Variants of a nanobody against the RNA-binding protein KhpA

The target is the bacterial RNA-binding protein KhpA: MRDLVAMMARGIVDRPDAVRVDIIEPGTDALLELSVDPDDLGHVIGRQGRTARALRQALGAAAAKQDRQAGLEIAD

The starting binder is a nanobody (VHH): QLQLVESGGGLVQAGGSLRLSCTASGSTGYMGWFRQGPGKEREFVAVIEVGDDYTWYVDSVKGRFTISRDNAKNTLYLQMNSLKSEDTAVYYCAAVEYDDRKPLYWGKGTRVTVSS

Co-folded model of the target and the binder:
Amino acid sequence: MRDLVAMMARGIVDRPDAVRVDIIEPGTDALLELSVDPDDLGHVIGRQGRTARALRQALGAAAAKQDRQAGLEIAD
Amino acid sequence: QLQLVESGGGLVQAGGSLRLSCTASGSTGYMGWFRQGPGKEREFVAVIEVGDDYTWYVDSVKGRFTISRDNAKNTLYLQMNSLKSEDTAVYYCAAVEYDDRKPLYWGKGTRVTVSS
């Protein structure tokens, strides 16, 4: 799940080397945190939050395939 | 290191179909398609996990696009049906290895133009 979020975020930001994904809370109700260059926050959030919603949806689908839930925090 | 070569772009009429290909030179963990339309930011299209049956699509292409992979040829496909003018973009293949210290690899892109 961490590699999925990292792959997707690196594909849409200007500074892919600054992308980090950390597991804040492991387990069946996991919480991940995405960190990007501050200038890339707009790319990750997107217009009306559409990009962030897509990231969370993709992560949620991957977690559900393993009978888990996963949330994503975007660090600012 | 890992090289990705896209092909299959071109000019197509709305409602038409096109299949994009992306050949990888080595092993990959996740592969996907991104696109960037004229004057727009790059956006997600679809993702596949190599060696698993996980796929994901952005809502705007669900039911019209299919991501798939030929493991023997190390080739990623994007079958695009019912194309619309808003699908006009440069499409990029991207891949990451399972080793999380490796960078994202991407190709030079292939242009798809959908005319009315």

The site is a largely helical face of the target. Its nonpolar residues include Leu4, Met7, Met8, Ile12, Ala54 and Ala58, and its charged ones include Asp3, Arg10 and Lys65. Every structure and binding effect here comes from a computer prediction rather than a measurement. Numbering is sequential along each chain, without an antibody scheme. All changes are made in the best binder so far, called the template.

1. In the starting template, Gly32 grazes target Met7, Trp56 rests on target Met8, Ala54 and Ala58, and Leu104 meets target Arg10. True or false: G32P+W56K+L104I is predicted to weaken binding?

Result: True, predicted binding is far weaker, and the template stays. No reliable bound arrangement emerges. Putting a charged lysine on a nonpolar patch is a plausible cause, but the three changes cannot be separated.

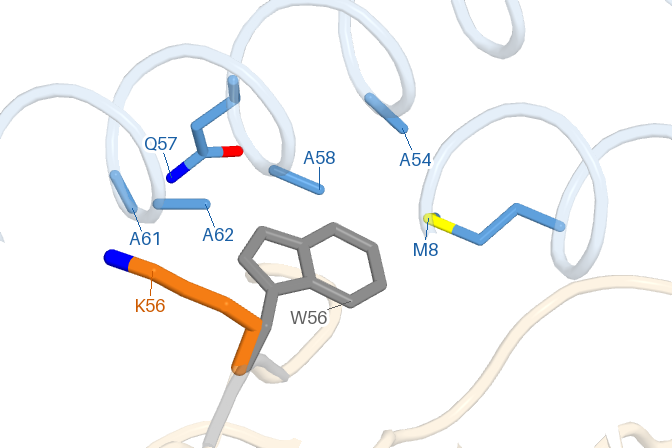
W56K overlaid on the template's pose near target Met8, Ala54 and Ala58, with the old side chain gray, the new one orange and target residues blue. Throughout, dashed lines are the polar contacts of just the one model drawn; the discussion ignores those that don't recur across predictions.

2. Binder Arg101 has no lasting contact with the target. Is predicted binding diminished in the R101H mutant?

Result: No, it is about the same, and the change is not adopted. His101 forms no lasting contact either, which may explain the tolerance.

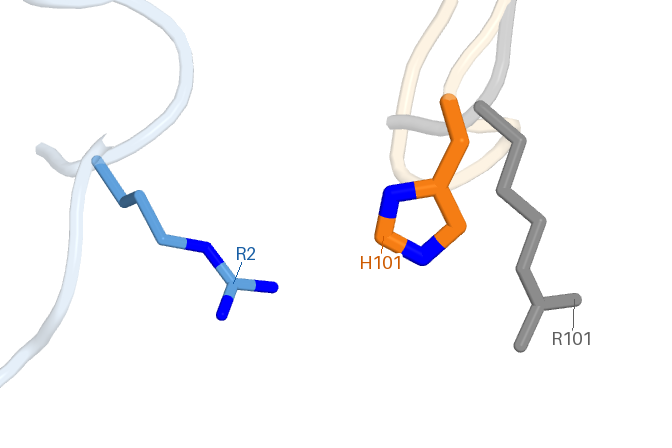
R101H beside target Arg2.

3. Binder Tyr54 lies against target Leu4, Ala61, Ala62 and Lys65 and hydrogen-bonds to the backbone of target Ala58. What is the binding verdict on Y54V?

Result: Unfavorable, with much weaker predicted binding, so Tyr54 stays. The mutant cannot be placed with confidence. Valine is probably too short to span this patch, and it has no hydroxyl for hydrogen bonding.

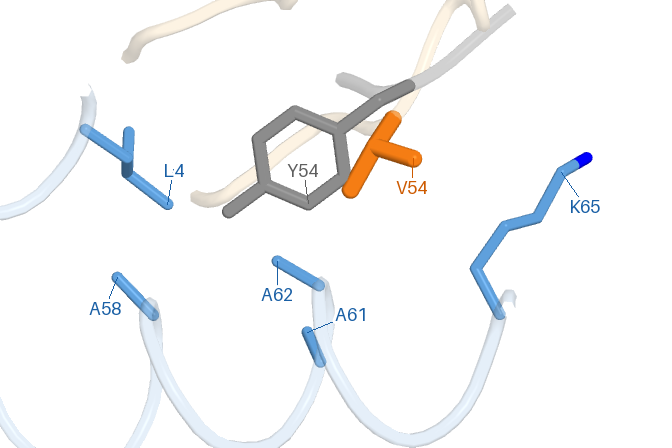
Y54V among target Leu4, Ala58, Ala61, Ala62 and Lys65.

4. Binder Asp52 forms a salt bridge with target Lys65, Tyr54 covers the adjoining patch, and Leu104 touches target Arg10. True or false: D52P+Y54H+L104F is expected to make a weaker binder?

Result: True, it is modelled as far weaker and is set aside. Pro52 and His54 make no stable contact, while Phe104 reaches target Met7, Arg10, Gly11 and Pro16. Binder Trp56 gains target Leu4 and Ala62, but binder Phe44 loses target Ile12, Thr51 and Leu55. The new packing apparently fails to offset the losses.

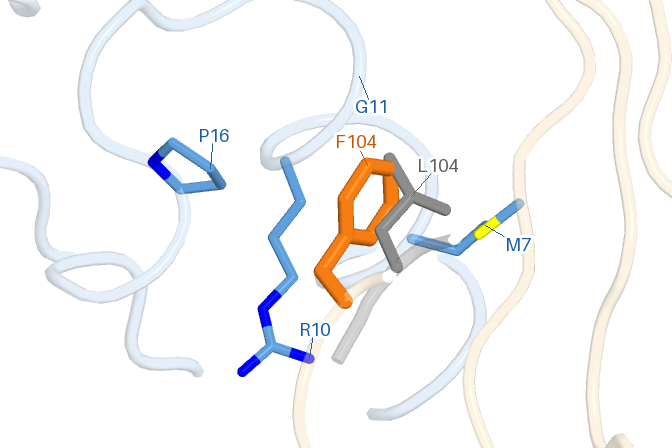
L104F with target Met7, Arg10, Gly11 and Pro16.

5. Binder Tyr30 sits against target Asp3, Leu4 and Met7. Is computed binding diminished in the Y30G mutant?

Result: Yes, greatly, and the template keeps Tyr30. No dependable complex is predicted. Glycine removes the ring that covers this stretch of helix and may also loosen the binder's loop.

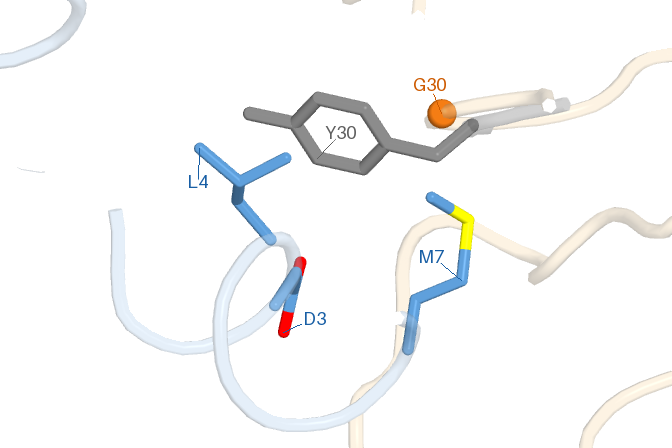
Y30G facing target Asp3, Leu4 and Met7.

6. Binder Tyr98 only brushes target Asp3. What is the binding verdict on Y98E?

Result: Indifferent, with no real change in predicted binding, so the template stands. Glu98 brushes the same residue, suggesting that the ring contributes little here.

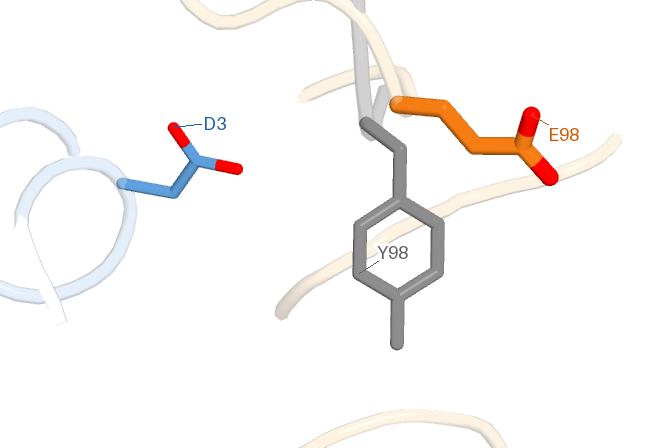
Y98E near target Asp3.

7. Binder Thr55 and Arg101 have no regular target partner, and Tyr98 lies at the fringe of target Asp3. True or false: T55R+Y98E+R101H weakens predicted binding?

Result: False, predicted binding becomes stronger, and this mutant is the new template. Arg55 and His101 have no regular partner either, and Glu98 remains marginal, so the contacts do not explain the gain. Since Y98E and R101H are each neutral alone, T55R seems to matter, either by itself or in combination with them.

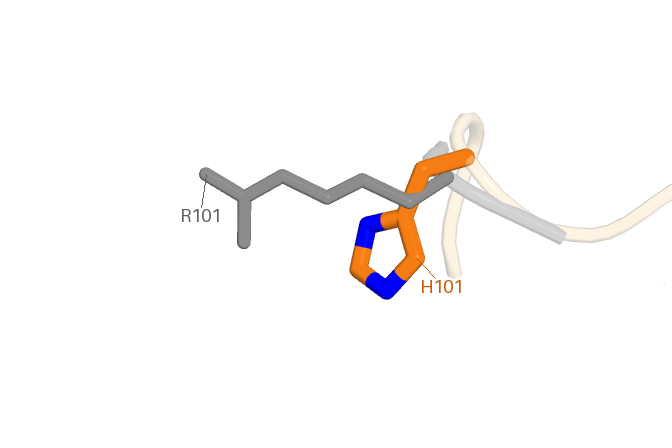
R101H, with no target residue close enough to draw.

8. Binder Trp56 covers target Met8, Ala54 and Ala58. Is modelled binding diminished in the W56V mutant?

Result: Yes, sharply, and Trp56 is retained. Val56 reaches only target Ala58. Binder Phe34 and Val47 pick up target Met8 and Met7, respectively, but binder Phe44 loses target Ile12, Thr51 and Ala54. The broad indole probably both fills its own patch and helps seat its neighbors.

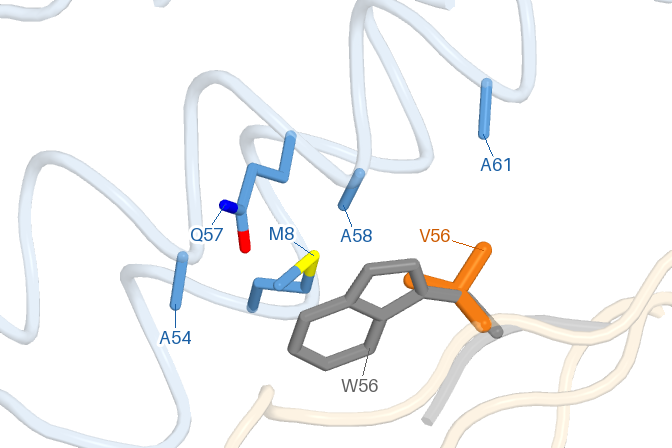
W56V opposite target Met8, Ala54 and Ala58.

9. In the current template, Leu104 leans on target Met7 and Arg10. What is the binding verdict on L104Y?

Result: Unfavorable, as predicted binding falls steeply, and leucine stays. The mutant has no well-defined placement on the target. A long, rigid ring may fit poorly here, which would agree with mutant 4, although Phe104 comes with other changes there.

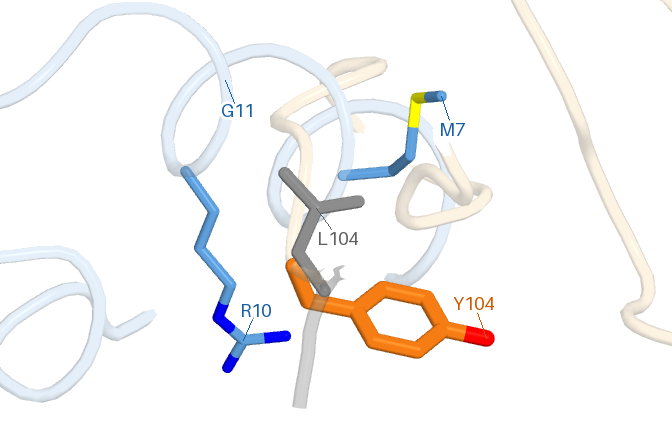
L104Y overlaid on the template's pose, with target Met7, Arg10 and Gly11.

10. Binder Tyr30 and Tyr54 occupy their patches around target Met7 and Ala62. Binder Asp100 forms a salt bridge with target Arg2 and a backbone hydrogen bond to target Arg10, while lying near the like charge of target Asp3. True or false: Y30L+Y54I+D100Q is predicted to bind more weakly?

Result: True, by a wide margin, and the template is unchanged. Leu30 keeps target Asp3 and Met7, Ile54 keeps only target Ala62 and Lys65, and Gln100 disengages. Binder Phe34 gains target Met8, while binder Val47 trades it for target Leu4. Smaller aliphatic side chains seem to replace the tyrosines incompletely, though no single change can be blamed from this mutant.

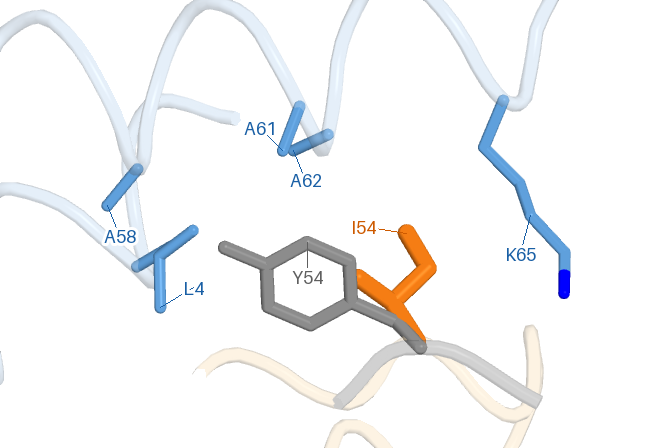
Y54I with target Leu4, Ala58, Ala61, Ala62 and Lys65.

11. Binder Tyr30 contacts target Asp3, Leu4 and Met7, while binder Asp52 and Asp100 pair with target Lys65 and Arg2. Is predicted binding diminished in Y30P+D52E+D100K?

Result: Yes, severely, and none of the changes is kept. Pro30 merely skims target Leu4 and Met7, and both salt bridges disappear, although binder Val47 gains target Leu4 and Met7. Lost ring packing and lost charge pairing could both contribute.

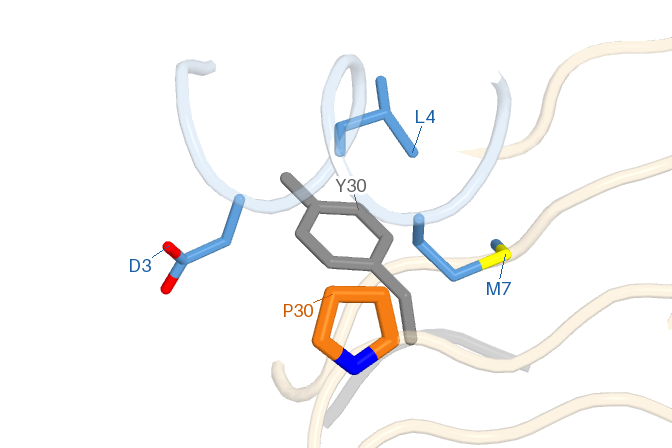
Y30P beside target Asp3, Leu4 and Met7.

12. Binder Tyr54 spans target Leu4, Ala61, Ala62 and Lys65 and bonds to the target backbone at Ala58. What is the binding verdict on Y54I alone?

Result: Unfavorable, with far weaker computed binding, so the template holds. Ile54 retains only target Ala62. Binder Phe34 loses target Ile12, and binder Val47 shifts from target Met8 to Leu4. Taken with the valine and histidine mutants, this suggests that the site needs tyrosine's reach, and perhaps its hydroxyl, more than just any nonpolar group or ring.

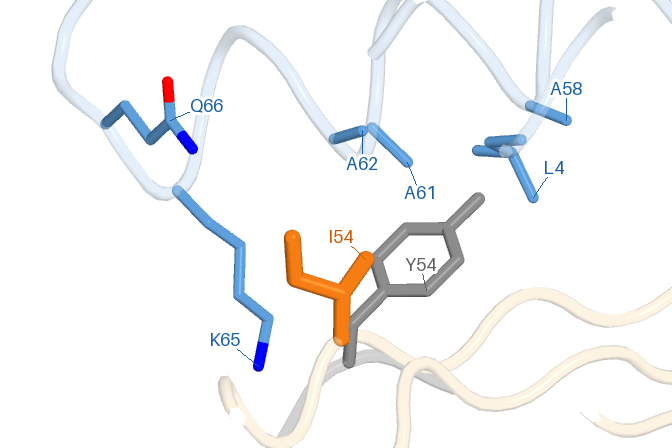
Y54I near target Leu4, Ala58, Ala62, Lys65 and Gln66.

13. Binder Val47 is tucked against target Met8. True or false: V47W lowers the expected binding strength?

Result: True, expected binding is much weaker, and Val47 remains. No convincing bound structure is found. Tryptophan probably overcrowds this spot, since binder Phe44 and Trp56 already press on the same methionine.

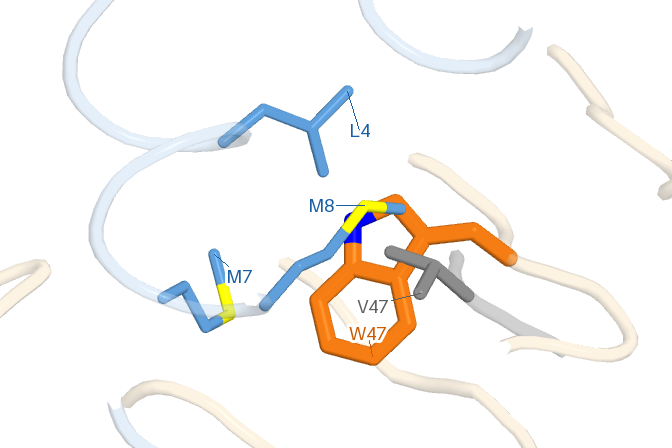
V47W facing target Leu4, Met7 and Met8.

14. Binder Tyr30 rests on target Asp3, Leu4 and Met7, binder Asp53 now only grazes target Lys65, and binder Glu97 has no consistent contact. Is modelled binding diminished in Y30G+D53G+E97S?

Result: Yes, greatly, and the mutant is dropped. Its position on the target is uncertain. Y30G alone is very costly in the earlier template and may be enough to explain this, leaving the other two changes unresolved.

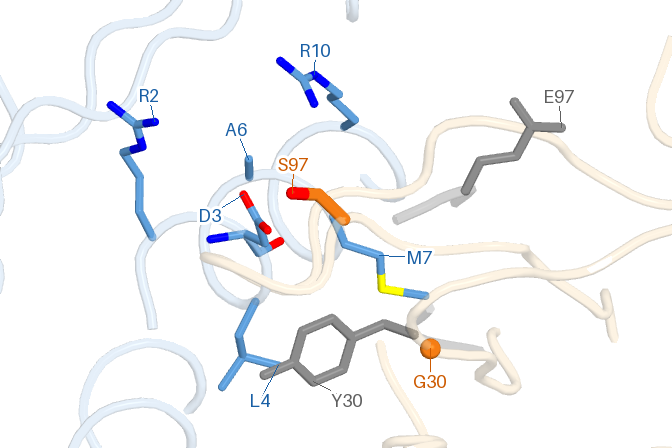
Y30G and E97S overlaid on the template's pose, near target Arg2, Asp3, Leu4, Met7 and Arg10.

15. Binder Lys102 makes only glancing contact with target Arg10. What is the binding verdict on K102E?

Result: Favorable, with stronger predicted binding, and this becomes the template. The backbone of Glu102 hydrogen-bonds to target Arg10. Binder His101 now lies against and hydrogen-bonds to target Asp3, and its backbone also bonds to target Arg10. Swapping a positive charge for a negative one beside the arginine likely lets the loop settle closer.

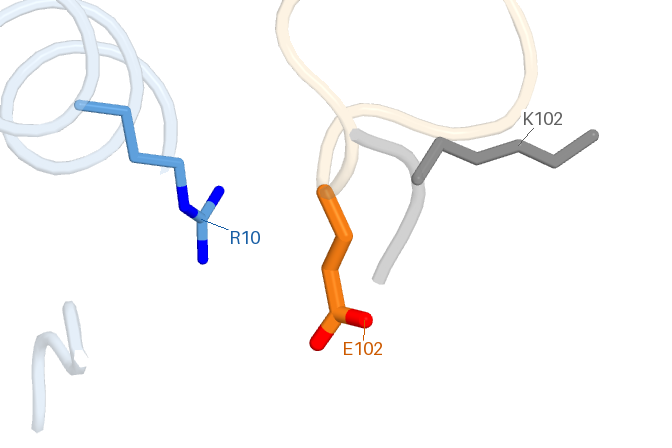
K102E beside target Arg10.

16. Binder Trp56 still lies across target Met8, Ala54 and Ala58. True or false: W56N is predicted to make a weaker binder?

Result: True, far weaker in the prediction, so the template is kept. No trustworthy complex forms. Polar asparagine and nonpolar valine both fare badly, which points to tryptophan's large surface as the useful feature.

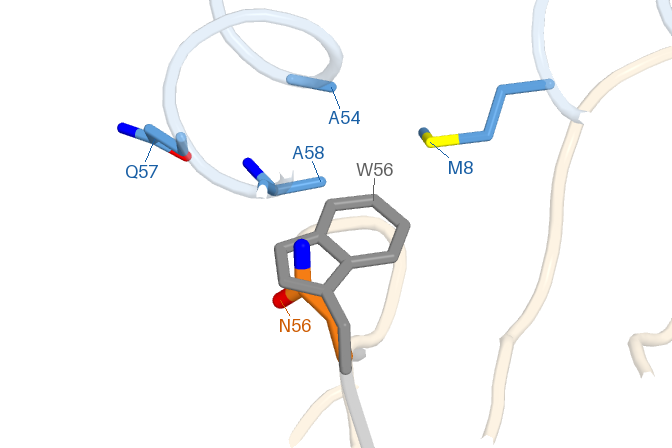
W56N with target Met8, Ala54, Gln57 and Ala58.

17. Binder Pro103 has no persistent contact with the target. Is computed binding diminished in the P103K mutant?

Result: No, it is enhanced, and the change is carried forward. Lys103 has no persistent contact either, so direct packing offers no explanation. Removing proline's backbone constraint may help the loop adjust, but that is conjecture.

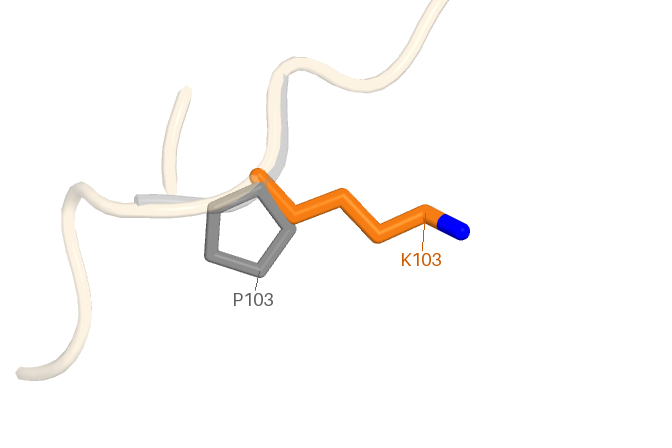
P103K, with no target residue near enough to show.

The best design overall is mutant 17, which carries T55R+Y98E+R101H+K102E+P103K. Its interface is modelled with confidence, and it is predicted to bind far better than the start.

Its sequence is: QLQLVESGGGLVQAGGSLRLSCTASGSTGYMGWFRQGPGKEREFVAVIEVGDDYRWYVDSVKGRFTISRDNAKNTLYLQMNSLKSEDTAVYYCAAVEEDDHEKLYWGKGTRVTVSS

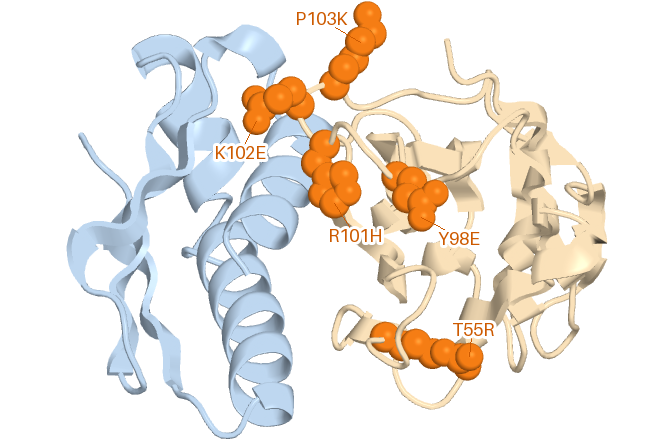
The whole final complex, with the target pale blue, the binder pale orange and side chains that differ from the start as orange spheres.

For this target, the predictions favor large aromatic side chains at binder positions 30, 54 and 56. Tyr30 covers target Asp3, Leu4 and Met7, Tyr54 reaches from target Leu4 to Lys65 and bonds to the backbone of target Ala58, and Trp56 covers target Met8, Ala54 and Ala58. Moderate aliphatic side chains are preferred at binder Val47 and Leu104, against the target's methionines. Binder Phe34, Phe44, Val96 and Trp106 complete the nonpolar face, though none is varied here.

Around that core, the predictions favor complementary polar groups. In the final model, binder Glu102 forms a salt bridge with target Arg10, binder His101 hydrogen-bonds to target Asp3, and binder Asp53 pairs with target Lys65. Binder Lys103 is also favored, as is Arg55 together with Glu98 and His101, for reasons the contacts leave open. The changes to avoid, by these predictions, are shrinking binder positions 30, 54 or 56, putting bulky rings at 47 or 104, and restoring a positive charge at 102.